# Shaping a minibinder against a ribonuclease P protein

The target is the ribonuclease P protein component from the Parcubacteria group.

Target sequence: MKVLPRFQRLHQEKDIRKVLRFGQKRRDENLQLIFSPNPKPNSRACVIISKKIAKKAHERNKIRRQIQALLPKYLKSQPRPLDIIIRVNSQAEFKQKNFDNSLNRLWLNYGNFRSTRRH

Starting binder sequence: MKELLELLREMKRYAEEKDFMKFSTSLTWFRFYLENYHKKGKITEKEYEELLKEGMKYIKLAKKRAKEAKANQ

Predicted structure:
Amino acid sequence: MKVLPRFQRLHQEKDIRKVLRFGQKRRDENLQLIFSPNPKPNSRACVIISKKIAKKAHERNKIRRQIQALLPKYLKSQPRPLDIIIRVNSQAEFKQKNFDNSLNRLWLNYGNFRSTRRH
Amino acid sequence: MKELLELLREMKRYAEEKDFMKFSTSLTWFRFYLENYHKKGKITEKEYEELLKEGMKYIKLAKKRAKEAKANQ
Repeated sequence: MKVLPRFQRLHQEKDIRKVLRFGQKRRDENLQLIFSPNPKPNSRACVIISKKIAKKAHERNKIRRQIQALLPKYLKSQPRPLDIIIRVNSQAEFKQKNFDNSLNRLWLNYGNFRSTRRH
Repeated sequence: MKELLELLREMKRYAEEKDFMKFSTSLTWFRFYLENYHKKGKITEKEYEELLKEGMKYIKLAKKRAKEAKANQ
């Protein structure tokens, strides 16, 4: 199974916490994506899977590897680096095709950012 | 402000080129810095509204281009 190179891993707790708190969030039935600008030259990613979704560590690692194998095509050739958290939802279907469809849909879901109130 | 204008140019370019993954990345950076500059008072309320309006214009353009690309399949 392919894993992200070390320079593409978002692994420091403080960095993960900042993305979770301040990142731009998009969600569907399988995944939540959380995006934040990254000051480093390369995009970084982290996959978060709670024990509620898969009790055994090897089950979580299998899901993690399925998602990580998809990430290079989304991280490649970005015009500016990103920190991205991929959180697996409790209702997710654990098929690589479903994760790929969700990644593509959510990466392209721009939303409406005119959500801030005046003031 | 130079950074925000550069990001807007990137968004326009990628929408026109139908490079929606790169558009999404530039938009993420634009939104983050637009809100940060506004929060820190580095731009006026009028400047914020003008930049927001331009960003939304390019979001609409990107969505239109994506719909056209999907319809051609």

Every structure and binding outcome described here is a computational prediction, not a measurement.

## Binder helix 2 and the target's hydrophobic side chains

The first candidate, M21→Y/F30→E/Y48→I, is strongly disfavored by the calculation relative to the starting design. Originally, binder M21 rests against target Y74, W107 and L108, and F30 against target F113, while Y48 in helix 3 has no stable partner. The candidate has no reliable pose, so crowding at 21 and a charge beside F113 are only possible causes.

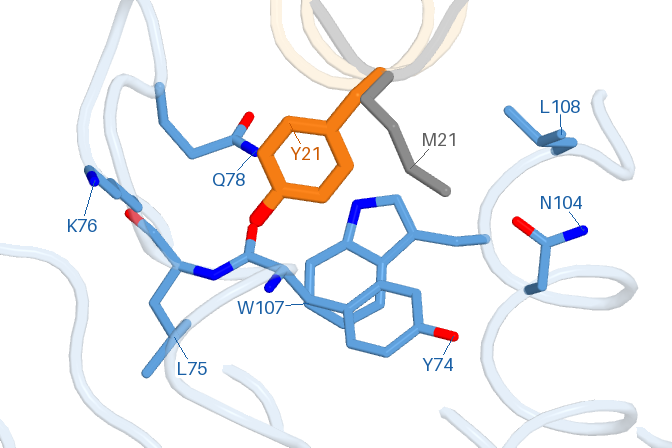
M21→Y, overlaid on the earlier pose near target Y74, W107 and L108, with the old side chain gray, the new one orange and target residues blue. Here and below, any dashes link polar atoms that lie close in one sampled model; a bond that most other predictions lack is treated as absent in the text.

With F20→L/M21→V/S24→W, predicted binding is again much weaker. Binder F20 only grazes the target, but S24 hydrogen-bonds to target R26 and the W107 backbone. Tryptophan is far bulkier and lacks that hydroxyl, while valine has less reach than methionine. No dependable pose emerges to test these explanations, and the starting design remains the current lead.

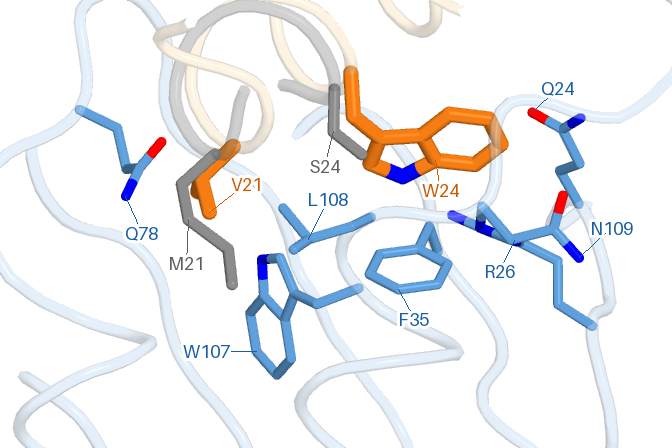
S24→W and M21→V near target R26, W107 and L108.

The single replacement T28→I is predicted to strengthen binding greatly and becomes the current lead. Binder T28, in helix 2, lies against target F35 and L82 and makes a backbone hydrogen bond to target Q24. Isoleucine retains these interactions and also packs against Q24. It keeps threonine's branched shape but exchanges the hydroxyl for hydrocarbon, which probably suits this nonpolar patch better.

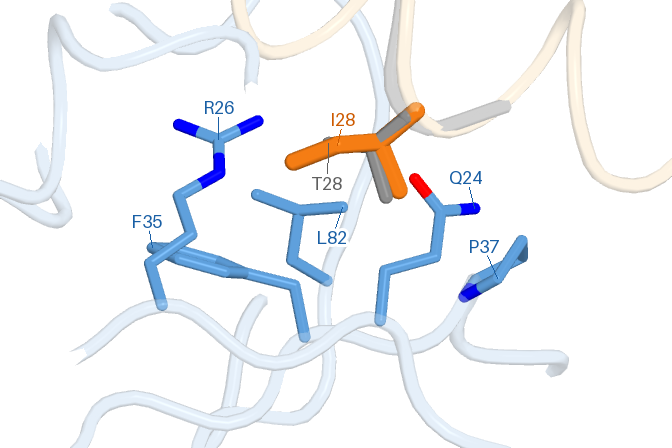
T28→I beside target Q24, F35 and L82.

M21→L/I28→T/R31→A underperforms the current lead in silico by a wide margin. Binder L21 keeps most of methionine's partners. T28, however, loses target Q24 and F35, and A31 gives up arginine's contact with Q24 and its hydrogen bond to the target N112 backbone. Undoing the isoleucine probably contributes, although the other replacements may share the cost.

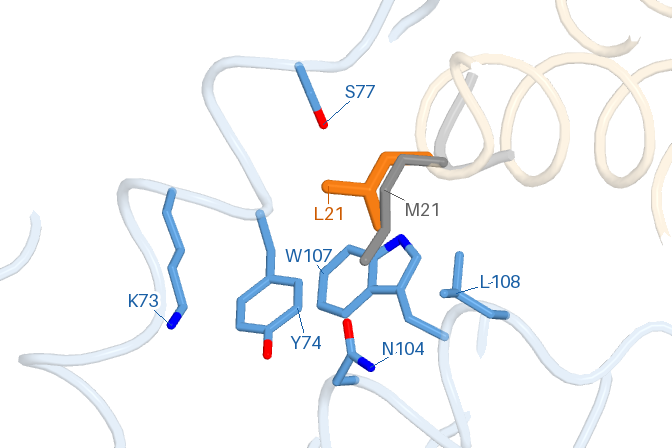
M21→L near target Y74, N104, W107 and L108.

The modelled interaction gets stronger with M21→I/S24→N/W29→Y, and all three replacements are carried forward. Binder Y29 preserves tryptophan's contacts with target P37, R80 and P81 and adds L82. N24 still hydrogen-bonds to target R26, though not to W107, and I21 touches only target Y74. Nearby, binder F20 gains packing with target L108 and a backbone hydrogen bond to Y110. Helix 2 may sit better overall, but no single replacement can be credited.

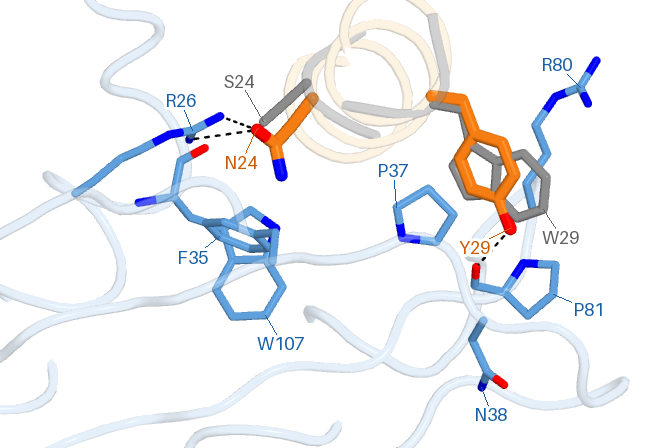
W29→Y and S24→N with target R26, P37, R80, P81 and W107.

L27→F/R31→K/L52→H leaves predicted binding about the same, and the current lead stands. Binder F27 and K31 both gain contact with target F113. In helix 3, H52 hydrogen-bonds to the backbone of target F113 and S115, which leucine only brushed. These gains may be offset elsewhere, as binder F20 and A62 lose interactions with target Y110.

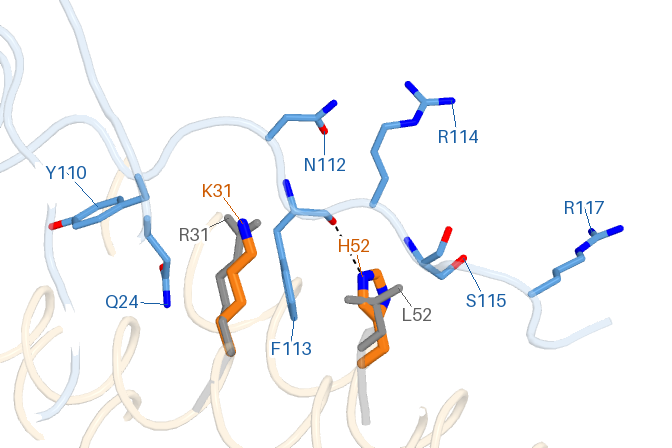
L52→H and R31→K near target Q24, F113, R114 and S115.

## The target's strands and neighboring loops

The calculation strongly disfavors I28→F/E49→A/K63→H. Binder F28 touches the same target residues as isoleucine, now Q24, F35, S36, P37 and L82, but loses the backbone hydrogen bond to Q24. Binder N24 also loses its bond to target R26, while A49 and H63 remove only marginal helix 3 contacts. The larger ring may shift helix 2 out of its preferred position.

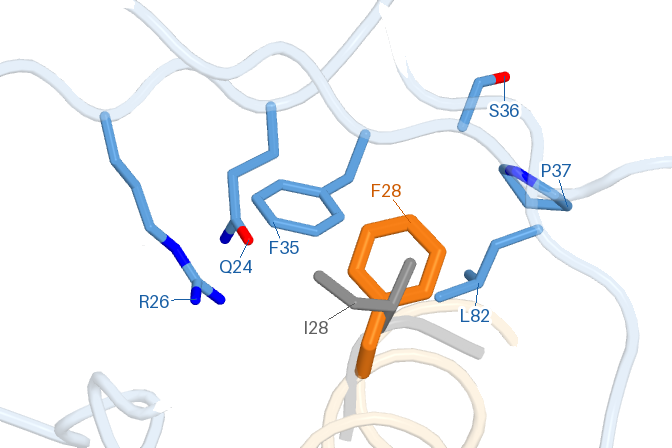
I28→F among target Q24, F35, S36, P37 and L82.

Predicted binding is also far weaker for L7→I/I28→L/F32→L. Binder I7, in helix 1, still meets target R80, and L32 still meets target P37. L28, however, loses target S36 and P37 and the hydrogen bond to Q24, and binder F20 loses its bond to target Y110. Even seemingly conservative hydrophobic exchanges can together disturb the fit.

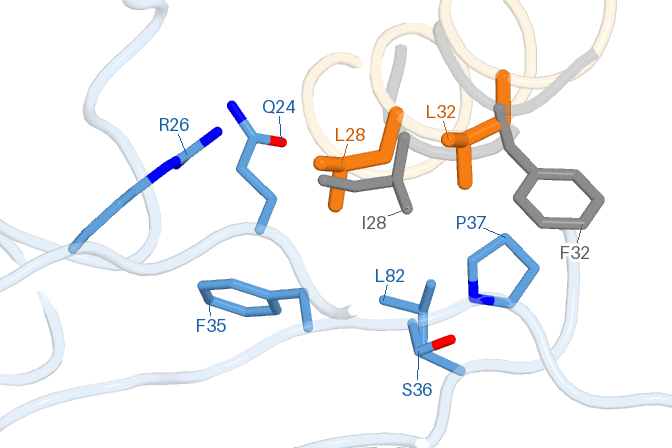
I28→L and F32→L near target Q24, F35, P37 and L82.

I21→M/F32→Y/Y48→T is predicted to weaken binding. Binder M21 recovers contact with target W107 and L108, Y32 stays against target P37, and position 48 remains without a steady partner. Binder I28 loses target S36, and A62 loses target Y110. These small shifts do not clearly explain the result, but they show that a side chain can gain partners while the design declines.

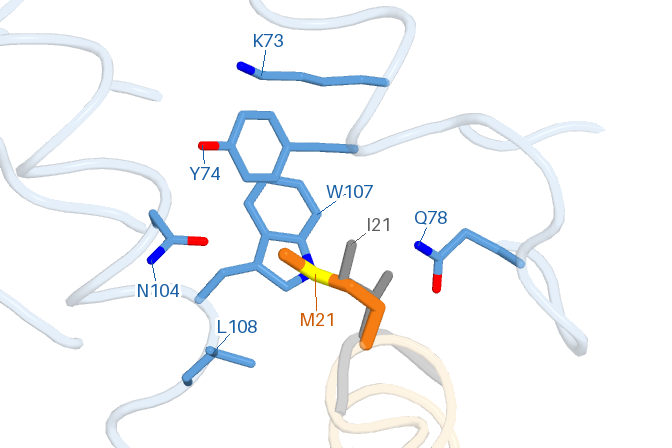
I21→M near target Y74, W107 and L108.

For F20→I/N24→W/M56→W, the modelled interaction gets much weaker. Binder W24 lies against target N109, Y110 and G111, abandoning asparagine's contacts with R26 and W107. I20 keeps target L108 but loses the backbone bond to Y110, while W56 touches target F113 as methionine did. Both candidates with W24 fare badly, suggesting that the site needs a compact polar residue, although neither isolates it.

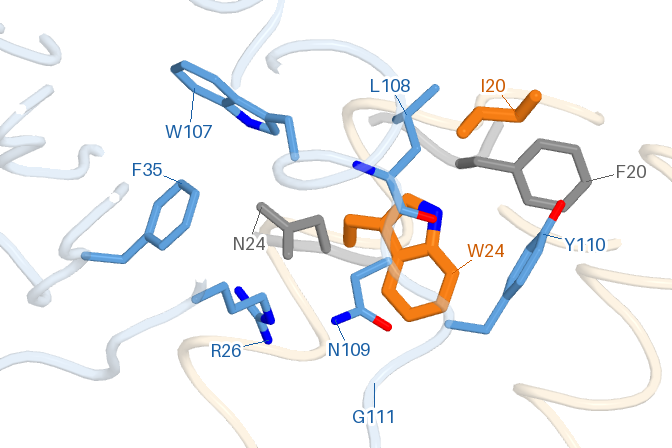
N24→W and F20→I near target R26, W107, L108 and Y110.

E10→Q/F20→R/F32→Q falls far behind the current lead in silico and yields no trustworthy pose. Neutral Q10 cannot reproduce the binder's salt bridge to target R80. The other replacements put polar side chains where the binder's phenylalanines covered target L108 and P37. Losing both charge pairing and nonpolar packing could account for the outcome.

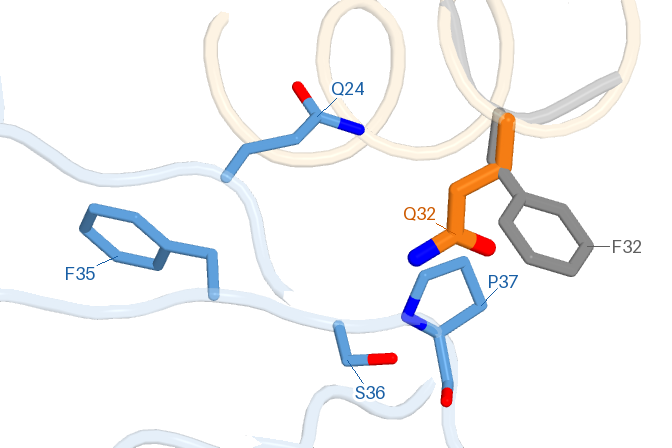
F32→Q, overlaid on the earlier pose near target F35, S36 and P37.

N24→D/Y29→M/L52→Y is likewise predicted to weaken binding sharply, with no reliable pose. Aspartate might seem a good partner for target R26, but it cannot donate hydrogen bonds as asparagine can. Methionine lacks the ring that binder Y29 sets against target P37, R80, P81 and L82, and Y52 adds bulk where leucine scarcely reached the target. The cause remains unresolved.

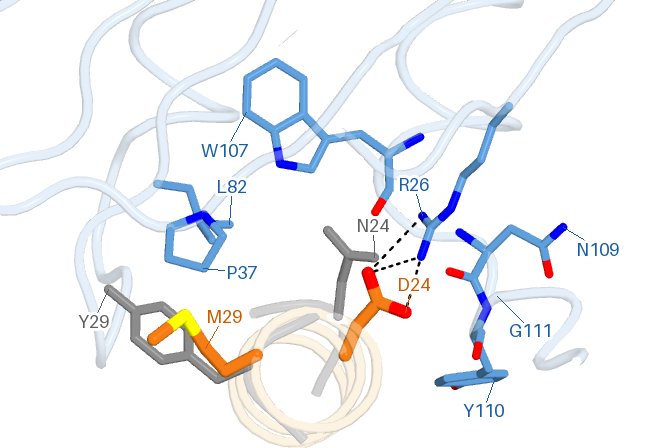
Y29→M and N24→D near target R26, P37, L82 and W107.

On its own, I28→L makes predicted binding weaker. Binder L28 keeps target Q24, F35 and L82, including the backbone hydrogen bond, but loses S36 and P37. New hydrogen bonds from binder R31 do not make up the difference. Because leucine and isoleucine are isomers, the comparison points to shape: branching next to the backbone appears to fit this patch better.

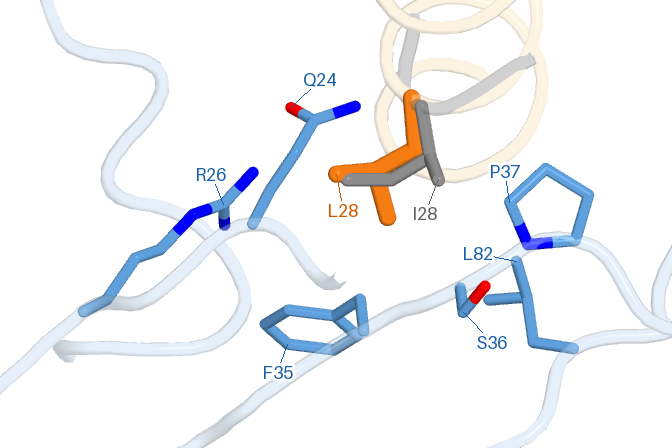
I28→L beside target Q24, F35, S36, P37 and L82.

## The target loop around F113

L52→K/M56→E/A66→L, all in binder helix 3, outperforms the current lead in silico and takes its place. K52 packs against target F113, which leucine only skimmed, and E56 maintains methionine's contact with that ring. L66 reaches target L108, whereas alanine had no steady partner. Binder R31 also gains a bond to the target Y110 backbone. The added nonpolar contact may help, as might pairing of K52 and E56 one helical turn apart, but these effects are not separated.

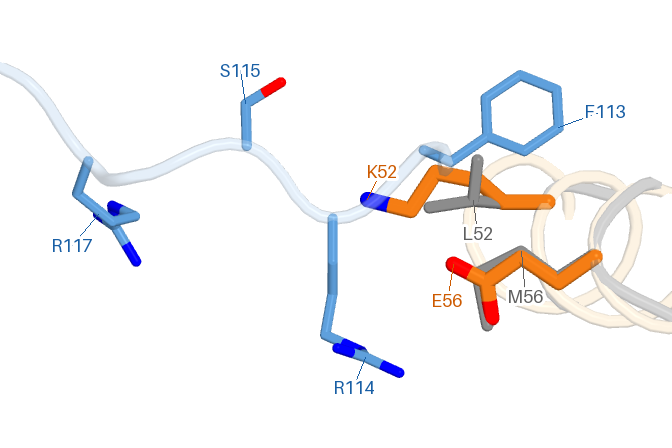
L52→K and M56→E near target F113 and R114.

F20→N/R31→L/L34→M is disfavored by the calculation. Binder N20 keeps phenylalanine's partners, but L31 loses target F113 and arginine's hydrogen bonds to the backbone of Y110 and N112. M34 also loses F113, and binder I28 loses its bond to target Q24. Leucine's inability to donate side-chain hydrogen bonds to the loop is a plausible contributor.

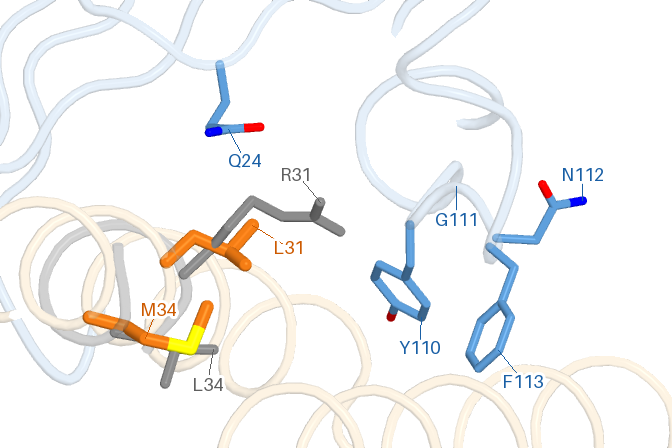
R31→L and L34→M near target Q24, Y110, N112 and F113.

Predicted binding is essentially unchanged by L7→M/L34→A/K63→N, which is not kept. Binder M7 still contacts target R80, A34 loses target F113, and N63 gives up lysine's hydrogen bonds to target G111 and N112. The lost contacts may be dispensable, or balanced by new ones, including bonds from binder R31 to target Q24 and from E56 to the target F113 backbone.

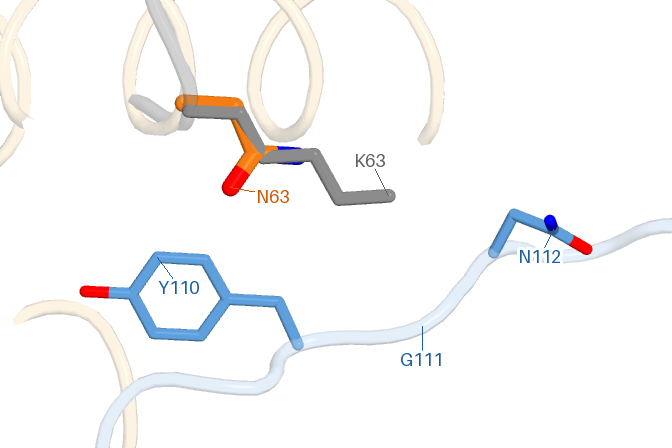
K63→N near target Y110, G111 and N112.

E6→N/R31→K/I59→V also matches the current lead in silico without displacing it. Binder K31 reproduces arginine's packing and its bonds to target Y110 and N112, suggesting that either long, basic side chain can serve. V59 keeps target F113. N6 loses the salt bridge to target R80, while a new one forms between binder E35 and target R114.

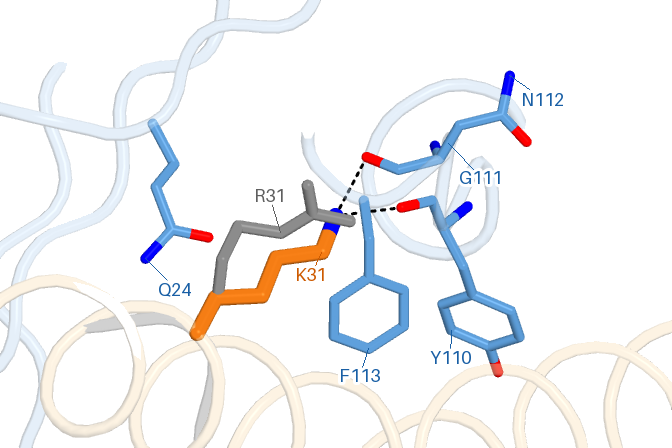
R31→K with target Q24, Y110, N112 and F113.

## The target loop around R80

With L7→V/Y29→H/G55→F, the modelled interaction gets weaker. Binder V7 retains target R80. H29 keeps its bond to the target P81 backbone but loses tyrosine's bond to N38 and its packing against P81 and L82. F55 finds no stable partner, where glycine lay at the edge of target F113, and binder F30 loses that ring. Histidine may be too short here, though the bulk added at 55 could also matter.

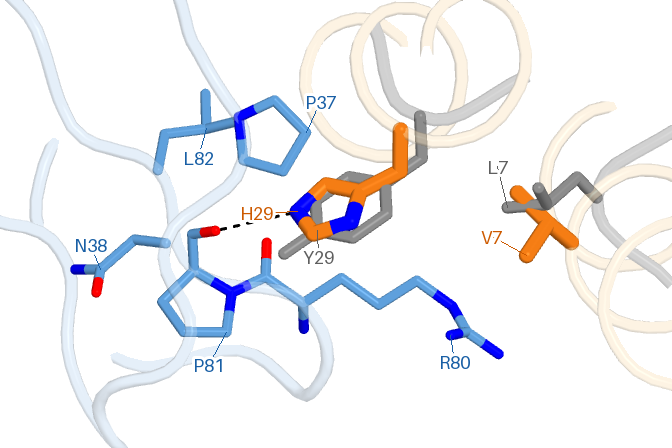
Y29→H and L7→V near target P37, N38, R80, P81 and L82.

## What the target wants from a binder

The best design overall combines T28→I, M21→I/S24→N/W29→Y and L52→K/M56→E/A66→L. Its interface is modelled with confidence, and its predicted binding is far stronger than that of the starting design.

Final binder sequence: MKELLELLREMKRYAEEKDFIKFNTSLIYFRFYLENYHKKGKITEKEYEELKKEGEKYIKLAKKRLKEAKANQ

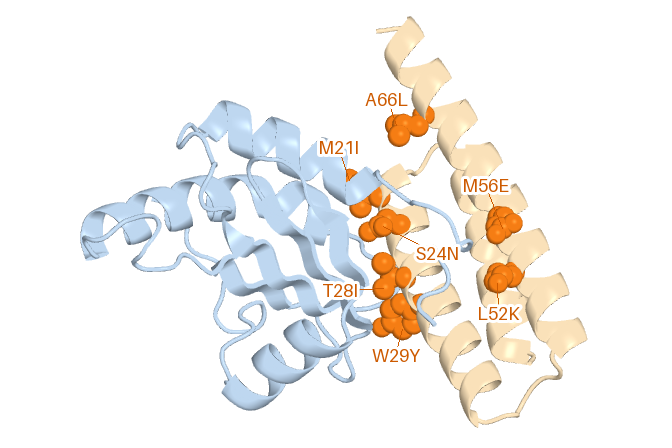
The final complex, with the target pale blue, the binder pale orange and side chains that differ from the start shown as orange spheres.

The predictions favor an interface centered on binder helix 2. The clearest preference is for isoleucine at 28, against target Q24, F35, S36, P37 and L82; it beats both threonine and leucine in isolated comparisons.

The other preferences are inferred from combined replacements. They favor a large aromatic residue at binder position 29, particularly tyrosine, beside target P37 and P81, and a compact, neutral polar residue at 24 facing target R26. Position 31 suits arginine or lysine, able to hydrogen-bond to the backbone of the target's Y110 loop. Nonpolar residues at binder positions 20, 21 and 32 cover target L108, Y74 and P37, respectively.

Around this core, the favored design sets binder F30, K52 and E56 against target F113, extends L66 to target L108, and pairs acidic helix 1 residues with target R80. Binder positions 6, 34, 59 and 63 appear more forgiving.

The calculations argue against threonine, leucine or phenylalanine at binder position 28, tryptophan at 24, shorter or nonaromatic side chains at 29, and nonpolar ones at 31. Extra contacts alone do not ensure stronger predicted binding; they seem most useful when the fit of helix 2 is preserved.